Editing a minibinder against a Pedobacter RadC-like JAB domain-containing protein

An isoleucine on a target helix lay in the middle of the binding site, among leucines and small polar side chains. The target was a RadC-like JAB domain-containing protein from Pedobacter, possibly a single domain of it, and the binder was a helical minibinder of 91 residues.

Target sequence: MYTSITPTAYLLHDTENFYYRSKNSLNRQYIPGNSYHTCKMAKEVIGPGQSGYWLMLFDGSGTLKHTQKMGAAGEGFGEIKNLLQTALQHQCLSMVLVSYTDGYYQANSTDLLYNIRLITAAYGISMVLLDHIVIEFDGYYSYRDNGLLTYLEN

Starting binder sequence: SKLEELLKEMEKDSKELEGIIKLAQTDPEAAKKKADKAIEKAEKTAEKLNEEIVAGAASGKKKDRETAKKALKELAFAIFLIFIVKEIRDN

Computed backbone of the complex, before any changes:
Amino acid sequence: MYTSITPTAYLLHDTENFYYRSKNSLNRQYIPGNSYHTCKMAKEVIGPGQSGYWLMLFDGSGTLKHTQKMGAAGEGFGEIKNLLQTALQHQCLSMVLVSYTDGYYQANSTDLLYNIRLITAAYGISMVLLDHIVIEFDGYYSYRDNGLLTYLEN
Amino acid sequence: SKLEELLKEMEKDSKELEGIIKLAQTDPEAAKKKADKAIEKAEKTAEKLNEEIVAGAASGKKKDRETAKKALKELAFAIFLIFIVKEIRDN
């Protein structure tokens, strides 16, 4: 892989750092019941200093395939049909919603109803909302952790 | 409680929606004629229940939080049924 003998090749010769970066990149798996891991993954793929409303899409093996900004701060996630269409375009059946807040987040009826409408529309086409994470300045809120995420049964 | 009363009302609305879905299998035009009223009623109940779920989930009482979780499942089911009945009405 590394054929250069320049200082760059020497830095890449630090195989342990390259290996750990590759491992962390490949360890983009959704882990049921571990919202901390989900939040950490979201921060890594979205990047620092970001805000707004984001969609994370996972394939059938639970691997993160795509992350997309759905709205700027204050705009929300947009129409549910657009989220589902985006998931289909990336051949993904599982979703995590991610948004940012400046303060501490509390569940509210608008966001709860949006989650429920997404869950029910997704169910009709065999898709799943895995969690809705709201990233705070020094923490996060998970709808799943707080018992406010449900699933329809067959 | 208000949450429990709305949950019971939502269950009743869900039963009516299920009846319309079943009717659509044998008499689609009859199902279409019933759809608007049932949707309107269920949507009003769902809006009220959704607000009470948020309040119940924030309660210091475990019983209220458990009822809110039960109501959340029913609300999701009702919204799914509303979607199906809207498709029946429109197609």

Every structure and every effect on binding described here was computed rather than measured.

That isoleucine, target Ile116, initially met Leu72, Leu75 and Ile79 from the binder's third helix, while binder Phe80 lay farther along, by target Thr120. From the binder's second helix, Asn50, Ile53, Val54 and Ala57 faced target Ser109, Leu112 and Leu148. Each design below was made from, and compared with, the best one so far, called the template.

1. The modeled complex suggested that A57I greatly loosened binding relative to the starting template. Ala57, on the binder's second helix, had rested against Leu148 in a target loop. With isoleucine there, the binder could not be placed reliably, so no new contacts could be read. A branched side chain probably needed more room than alanine's methyl group had occupied, and the edit was dropped.

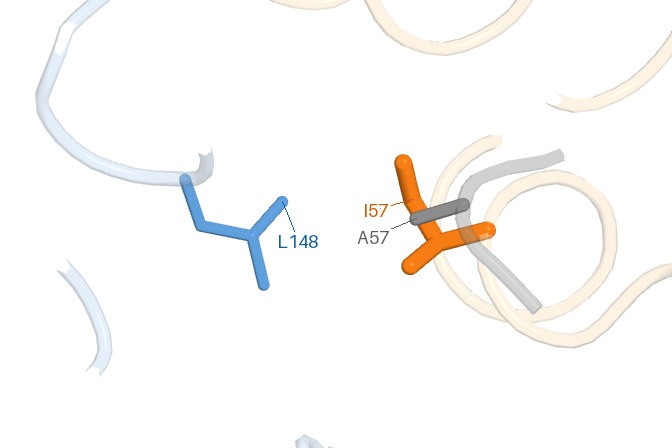
The A57I edit beside target Leu148, with the old side chain in gray, the new one in orange and the target in blue. In every panel, a dashed line is a polar contact in that particular model; the text follows the consensus of the predictions, so the two can differ.

2. The A76T variant showed better predicted binding. Ala76, on the binder's third helix, had only grazed target Ile116, Thr120, Thr150 and Leu152, whereas threonine settled against Ile116, Thr150 and Leu152. Its modest extra bulk seems to have filled a gap between the target's helix and the loop near the end of its chain. This design became the template.

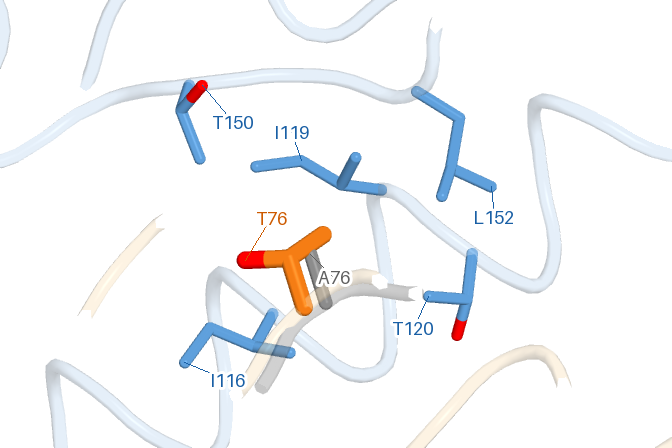
The A76T edit among target Ile116, Ile119, Thr120, Thr150 and Leu152.

3. With L75Y, the binder was predicted to hold the target far less firmly. Leu75, on the third helix, had made a nonpolar contact with target Ile116, and the tyrosine variant yielded no trustworthy complex. Tyrosine is longer and flatter than leucine and ends in a polar hydroxyl, any of which might have spoiled the fit. Leu75 stayed.

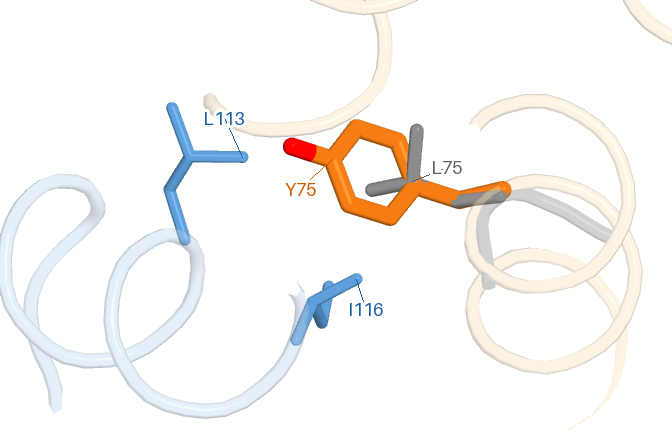
The L75Y variant laid onto the earlier design's pose, with target Leu113 and Ile116.

4. The N50W variant's computed affinity was much lower than the template's. Asn50, on the binder's second helix, had leaned on target Ser109 and hydrogen-bonded to its backbone. Tryptophan left the binder's position uncertain. A residue that close to the target's main chain plausibly had no space for a double ring, and the template was kept.

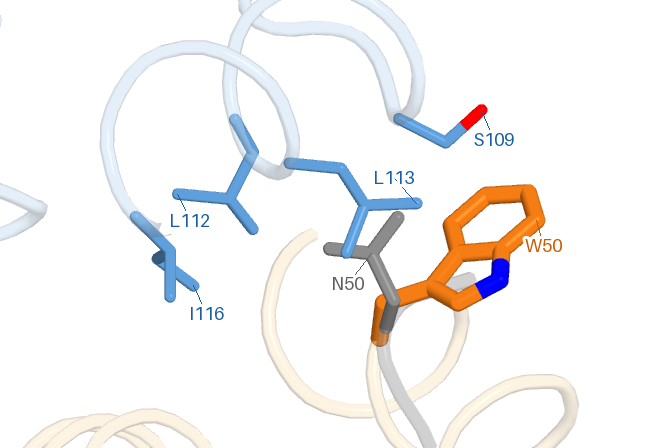
The N50W edit with target Ser109, Leu112, Leu113 and Ile116.

5. Modeling suggested that F80L loosened binding sharply. The ring of Phe80, on the binder's third helix, had spanned target Thr120, Tyr123 and Leu152, but no dependable arrangement emerged with leucine. Since leucine is also hydrophobic, the loss hinted that the ring's reach or flat face mattered here. The edit was set aside.

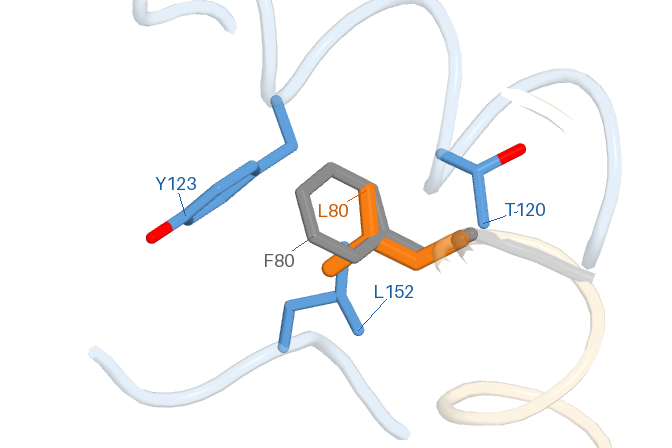
The F80L variant overlaid on the earlier pose, with target Thr120, Tyr123 and Leu152.

6. The I79A variant showed much poorer predicted binding. Binder Ile79 had bridged target Ile116 and Thr120, which sit a helical turn apart, and the alanine variant could not be positioned with confidence. Trimming the side chain to a methyl group probably left a hollow in the middle of the interface. Ile79 was retained.

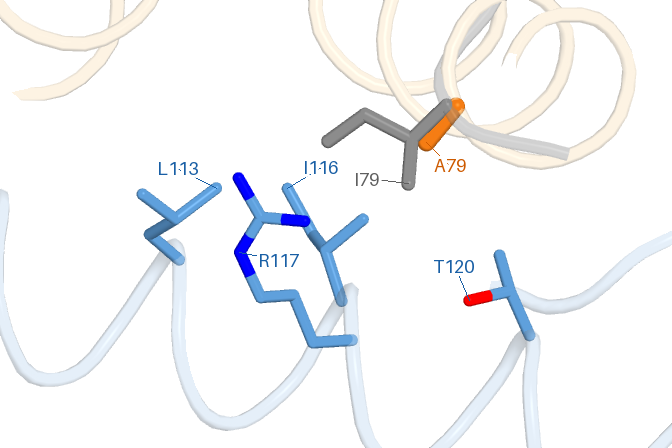
The I79A variant overlaid on the earlier pose, with target Leu113, Ile116, Arg117 and Thr120.

7. With V54A, L75V and I79Y together, the modeled binder held the target far less firmly. Binder Val54 had touched target Asn108, Ser109 and Leu112, while binder Leu75 and Ile79 had shared target Ile116, with Ile79 also reaching Thr120. No credible complex remained. Shortening two side chains while enlarging a third could have created both gaps and crowding, but no single edit could be blamed. None was carried forward.

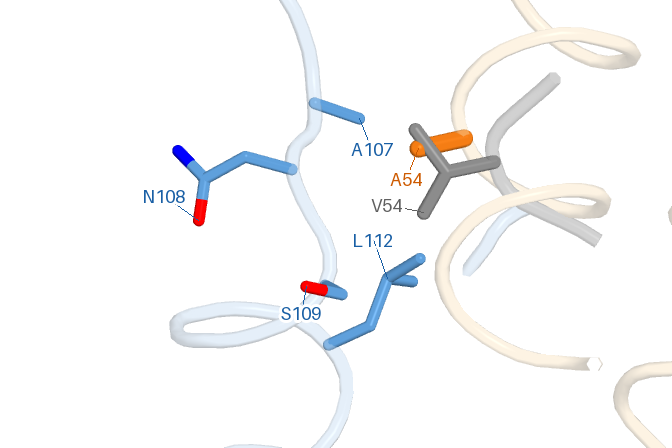
The V54A edit with target Ala107, Asn108, Ser109 and Leu112.

8. The K73Y variant's expected affinity fell far below the template's. Lys73, on the binder's third helix, had only brushed target Thr150, whereas tyrosine lay against target Thr120. That switch of partner may have reflected a shift of the whole binder, though the contacts alone did not explain the loss. A new contact is not necessarily a useful one, and Lys73 stayed.

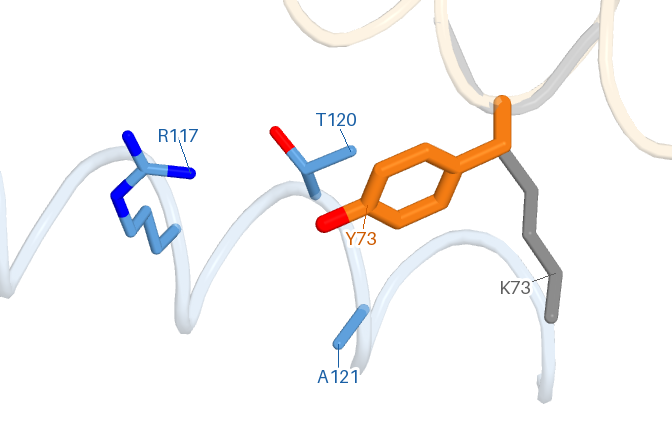
The K73Y edit, with the old binder laid onto the new pose near target Arg117, Thr120 and Ala121.

9. The modeled complex suggested that F83M tightened binding relative to the template. Phe83, toward the end of the binder's third helix, had made no lasting contact with the target. Methionine reached target Thr120 and Ala121, presumably because its flexible chain could bend onto a surface that the rigid ring had missed. This design, carrying A76T and F83M, became the template.

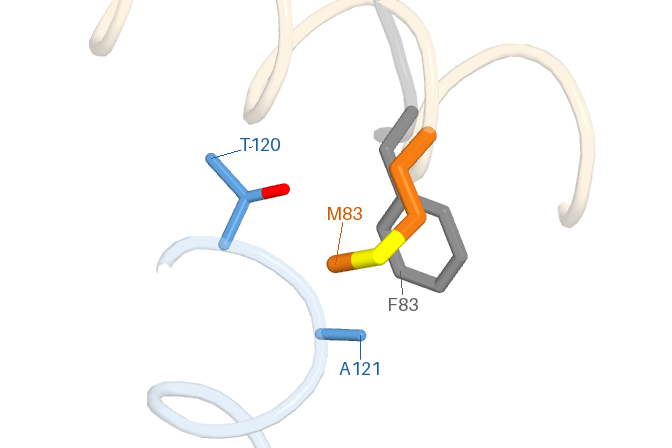
The F83M edit beside target Thr120 and Ala121.

10. The F80M variant showed poorer computed binding. Methionine met the same target residues as phenylalanine had, Thr120, Tyr123 and Leu152, so a change of partners could not account for the decline. Taken with F80L, the result suggested that a broad aromatic face covered this patch better than a nonaromatic chain. The same exchange had helped one helical turn away, but here it was dropped.

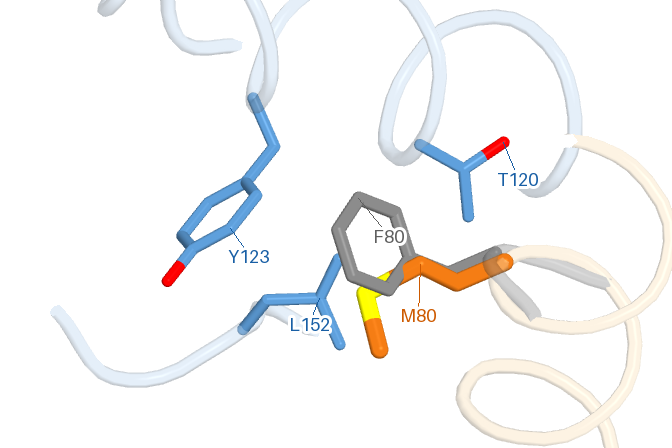
The F80M edit with target Thr120, Tyr123 and Leu152.

11. With N50A, F77K and K86E, the binder was predicted to hold the target more firmly. Ala50 gave up asparagine's hydrogen bond to the target backbone but nestled against target Ser109 and Leu113. On the third helix, Lys77 lost phenylalanine's faint touch on target Leu152, while Glu86 formed a salt bridge with target Arg117, where lysine had lacked a steady partner. Elsewhere, binder Glu43 also paired with Arg117, binder Glu47 hydrogen-bonded to Ser109, and binder Val54 traded Ser109 for target Ala107. Binder Ile79 and Phe80 lost touch with target Thr120 and Tyr123, respectively. A closer approach of the second helix and better charge pairing may both have helped, but the credit could not be divided. All three edits entered the template.

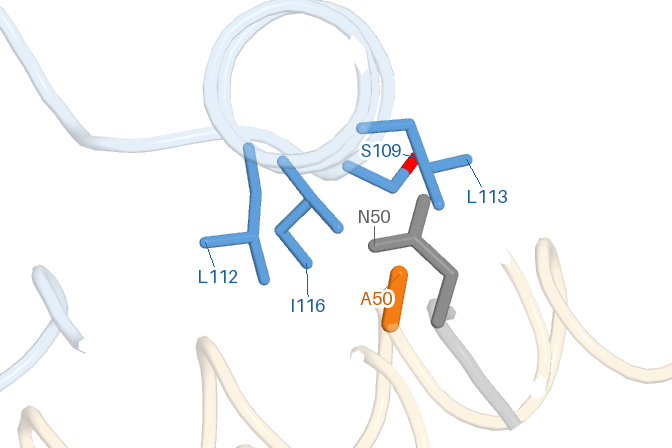
The N50A edit with target Ser109, Leu112, Leu113 and Ile116.

12. The A50S variant's predicted affinity was about the same as the template's. Serine kept alanine's contacts with target Ser109 and Leu113. Binder Phe80 regained target Tyr123, while binder Glu47, Ile79 and Met83 lost their respective links to target Ser109, Leu113 and Arg117. Position 50 apparently tolerated a hydroxyl on a side chain that stayed small. The template kept Ala50.

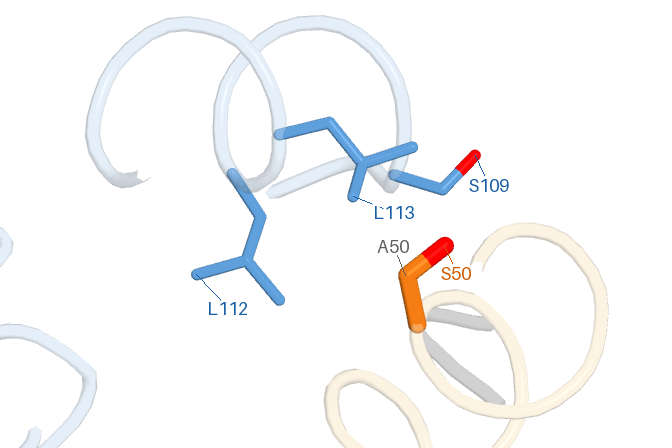
The A50S edit beside target Ser109, Leu112 and Leu113.

13. Modeling suggested that E47H, I82E and E86W together left binding essentially unchanged. On the binder's second helix, His47 replaced glutamate's hydrogen bond to target Ser109 with a contact on target Leu113. On the third, Ile82 had skimmed target Arg117 and Glu86 had formed a salt bridge with it, but neither replacement engaged the target steadily. Contacts of binder Ile79, Phe80 and Met83 shifted as in the previous design. Either the lost polar links contributed little, as exposed ones often do, or the gains offset them. The edits were not kept.

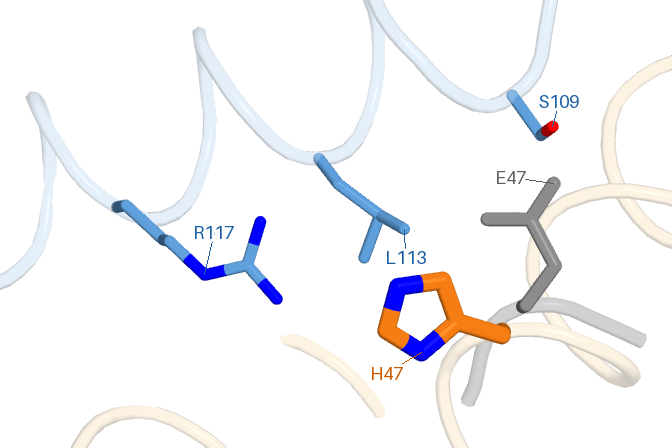
The E47H edit with target Ser109, Leu113 and Arg117.

14. The variant combining A50Y, K73L and M83Y showed much poorer predicted binding. Tyr50 added target Leu112 to alanine's partners, and Leu73, like lysine before it, scarcely reached the target loop around Thr150. Tyr83 lost methionine's hold on target Arg117, Thr120 and Ala121. Despite some gains along the third helix, binder Glu43, Glu47 and Ile53 parted from target Arg117, Ser109 and Leu112, respectively. Bulk at position 50 may have pushed the second helix away while a ring again missed the target at 83, but these effects were not separated. The template stood.

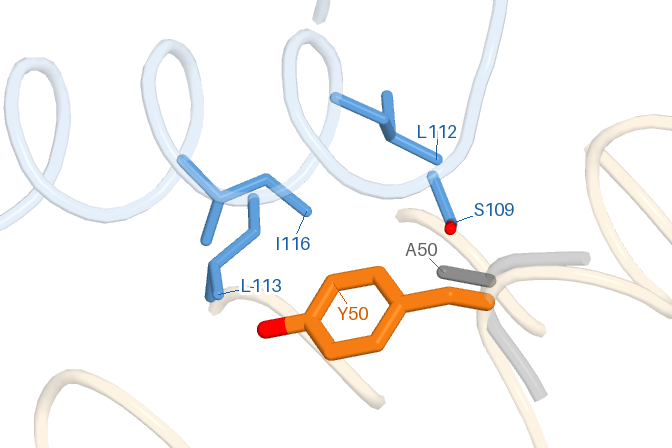
The A50Y edit with target Ser109, Leu112, Leu113 and Ile116.

15. With I53Y, the modeled binder held the target much less firmly. Ile53, on the second helix, had sat against target Leu112, whereas tyrosine met target Leu148 instead. Binder Val54 and Leu72 also lost Leu112, and binder Ala57 lost Leu148. The large ring seems to have disrupted a whole cluster of interlocking aliphatic side chains, and the edit was discarded.

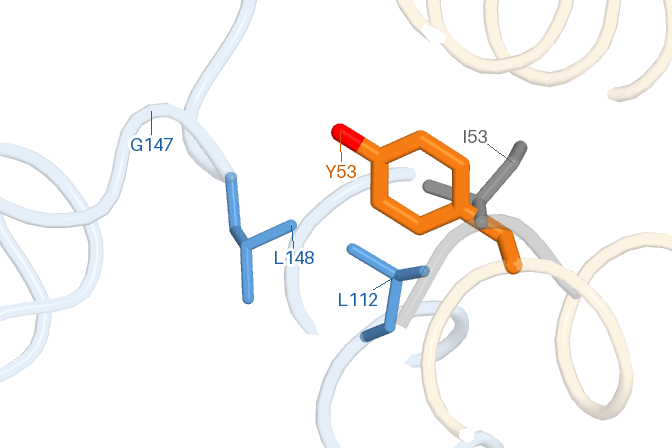
The I53Y edit among target Leu112, Gly147 and Leu148.

16. The A50M variant's computed affinity was lower than the template's. Methionine kept alanine's contact with target Leu113 but exchanged Ser109 for Leu112. Binder Leu72 gained target Leu149, yet the binder lost the Glu43 salt bridge, the Glu47 hydrogen bond and the contact of Ile53 with Leu112. The same losses had accompanied Tyr50, supporting the inference that a large residue here displaced the second helix. Ala50 stayed.

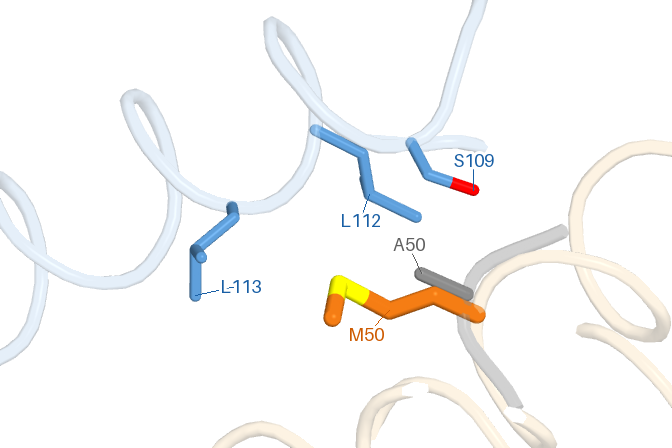
The A50M edit beside target Ser109, Leu112 and Leu113.

The best overall was design 11, which carried N50A, A76T, F77K, F83M and K86E. It was predicted to bind far better than the starting binder, and its interface was modeled with confidence.

Final binder sequence: SKLEELLKEMEKDSKELEGIIKLAQTDPEAAKKKADKAIEKAEKTAEKLAEEIVAGAASGKKKDRETAKKALKELTKAIFLIMIVEEIRDN

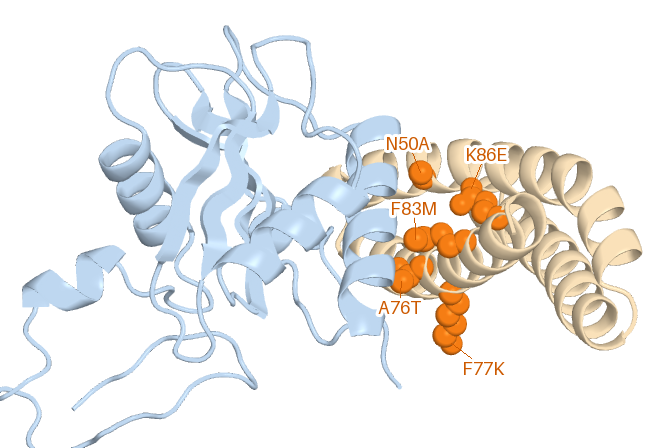
The whole final complex, with the target in pale blue, the binder in pale orange and the side chains that differ from the start as orange spheres.

The predictions favored a closely fitted, mostly nonpolar face laid across the target helix from Leu112 to Ala121 and the loop from Leu148 to Leu152. On the binder's third helix, that meant aliphatic Leu72, Leu75 and Ile79, a compact threonine at 76, an aromatic phenylalanine at 80 and a flexible methionine at 83. On the second helix, it meant alanine or serine at 50, alanine at 57, and Ile53 and Val54 against target Leu112. Binder Glu43 and Glu86 complemented target Arg117, and binder Glu47 met target Ser109, although the glutamates at 47 and 86 were replaceable in one combination. The predictions argued against bulk at binder positions 50 and 57, tyrosine at 53, 73 or 75, shortening Ile79 and removing the ring of Phe80.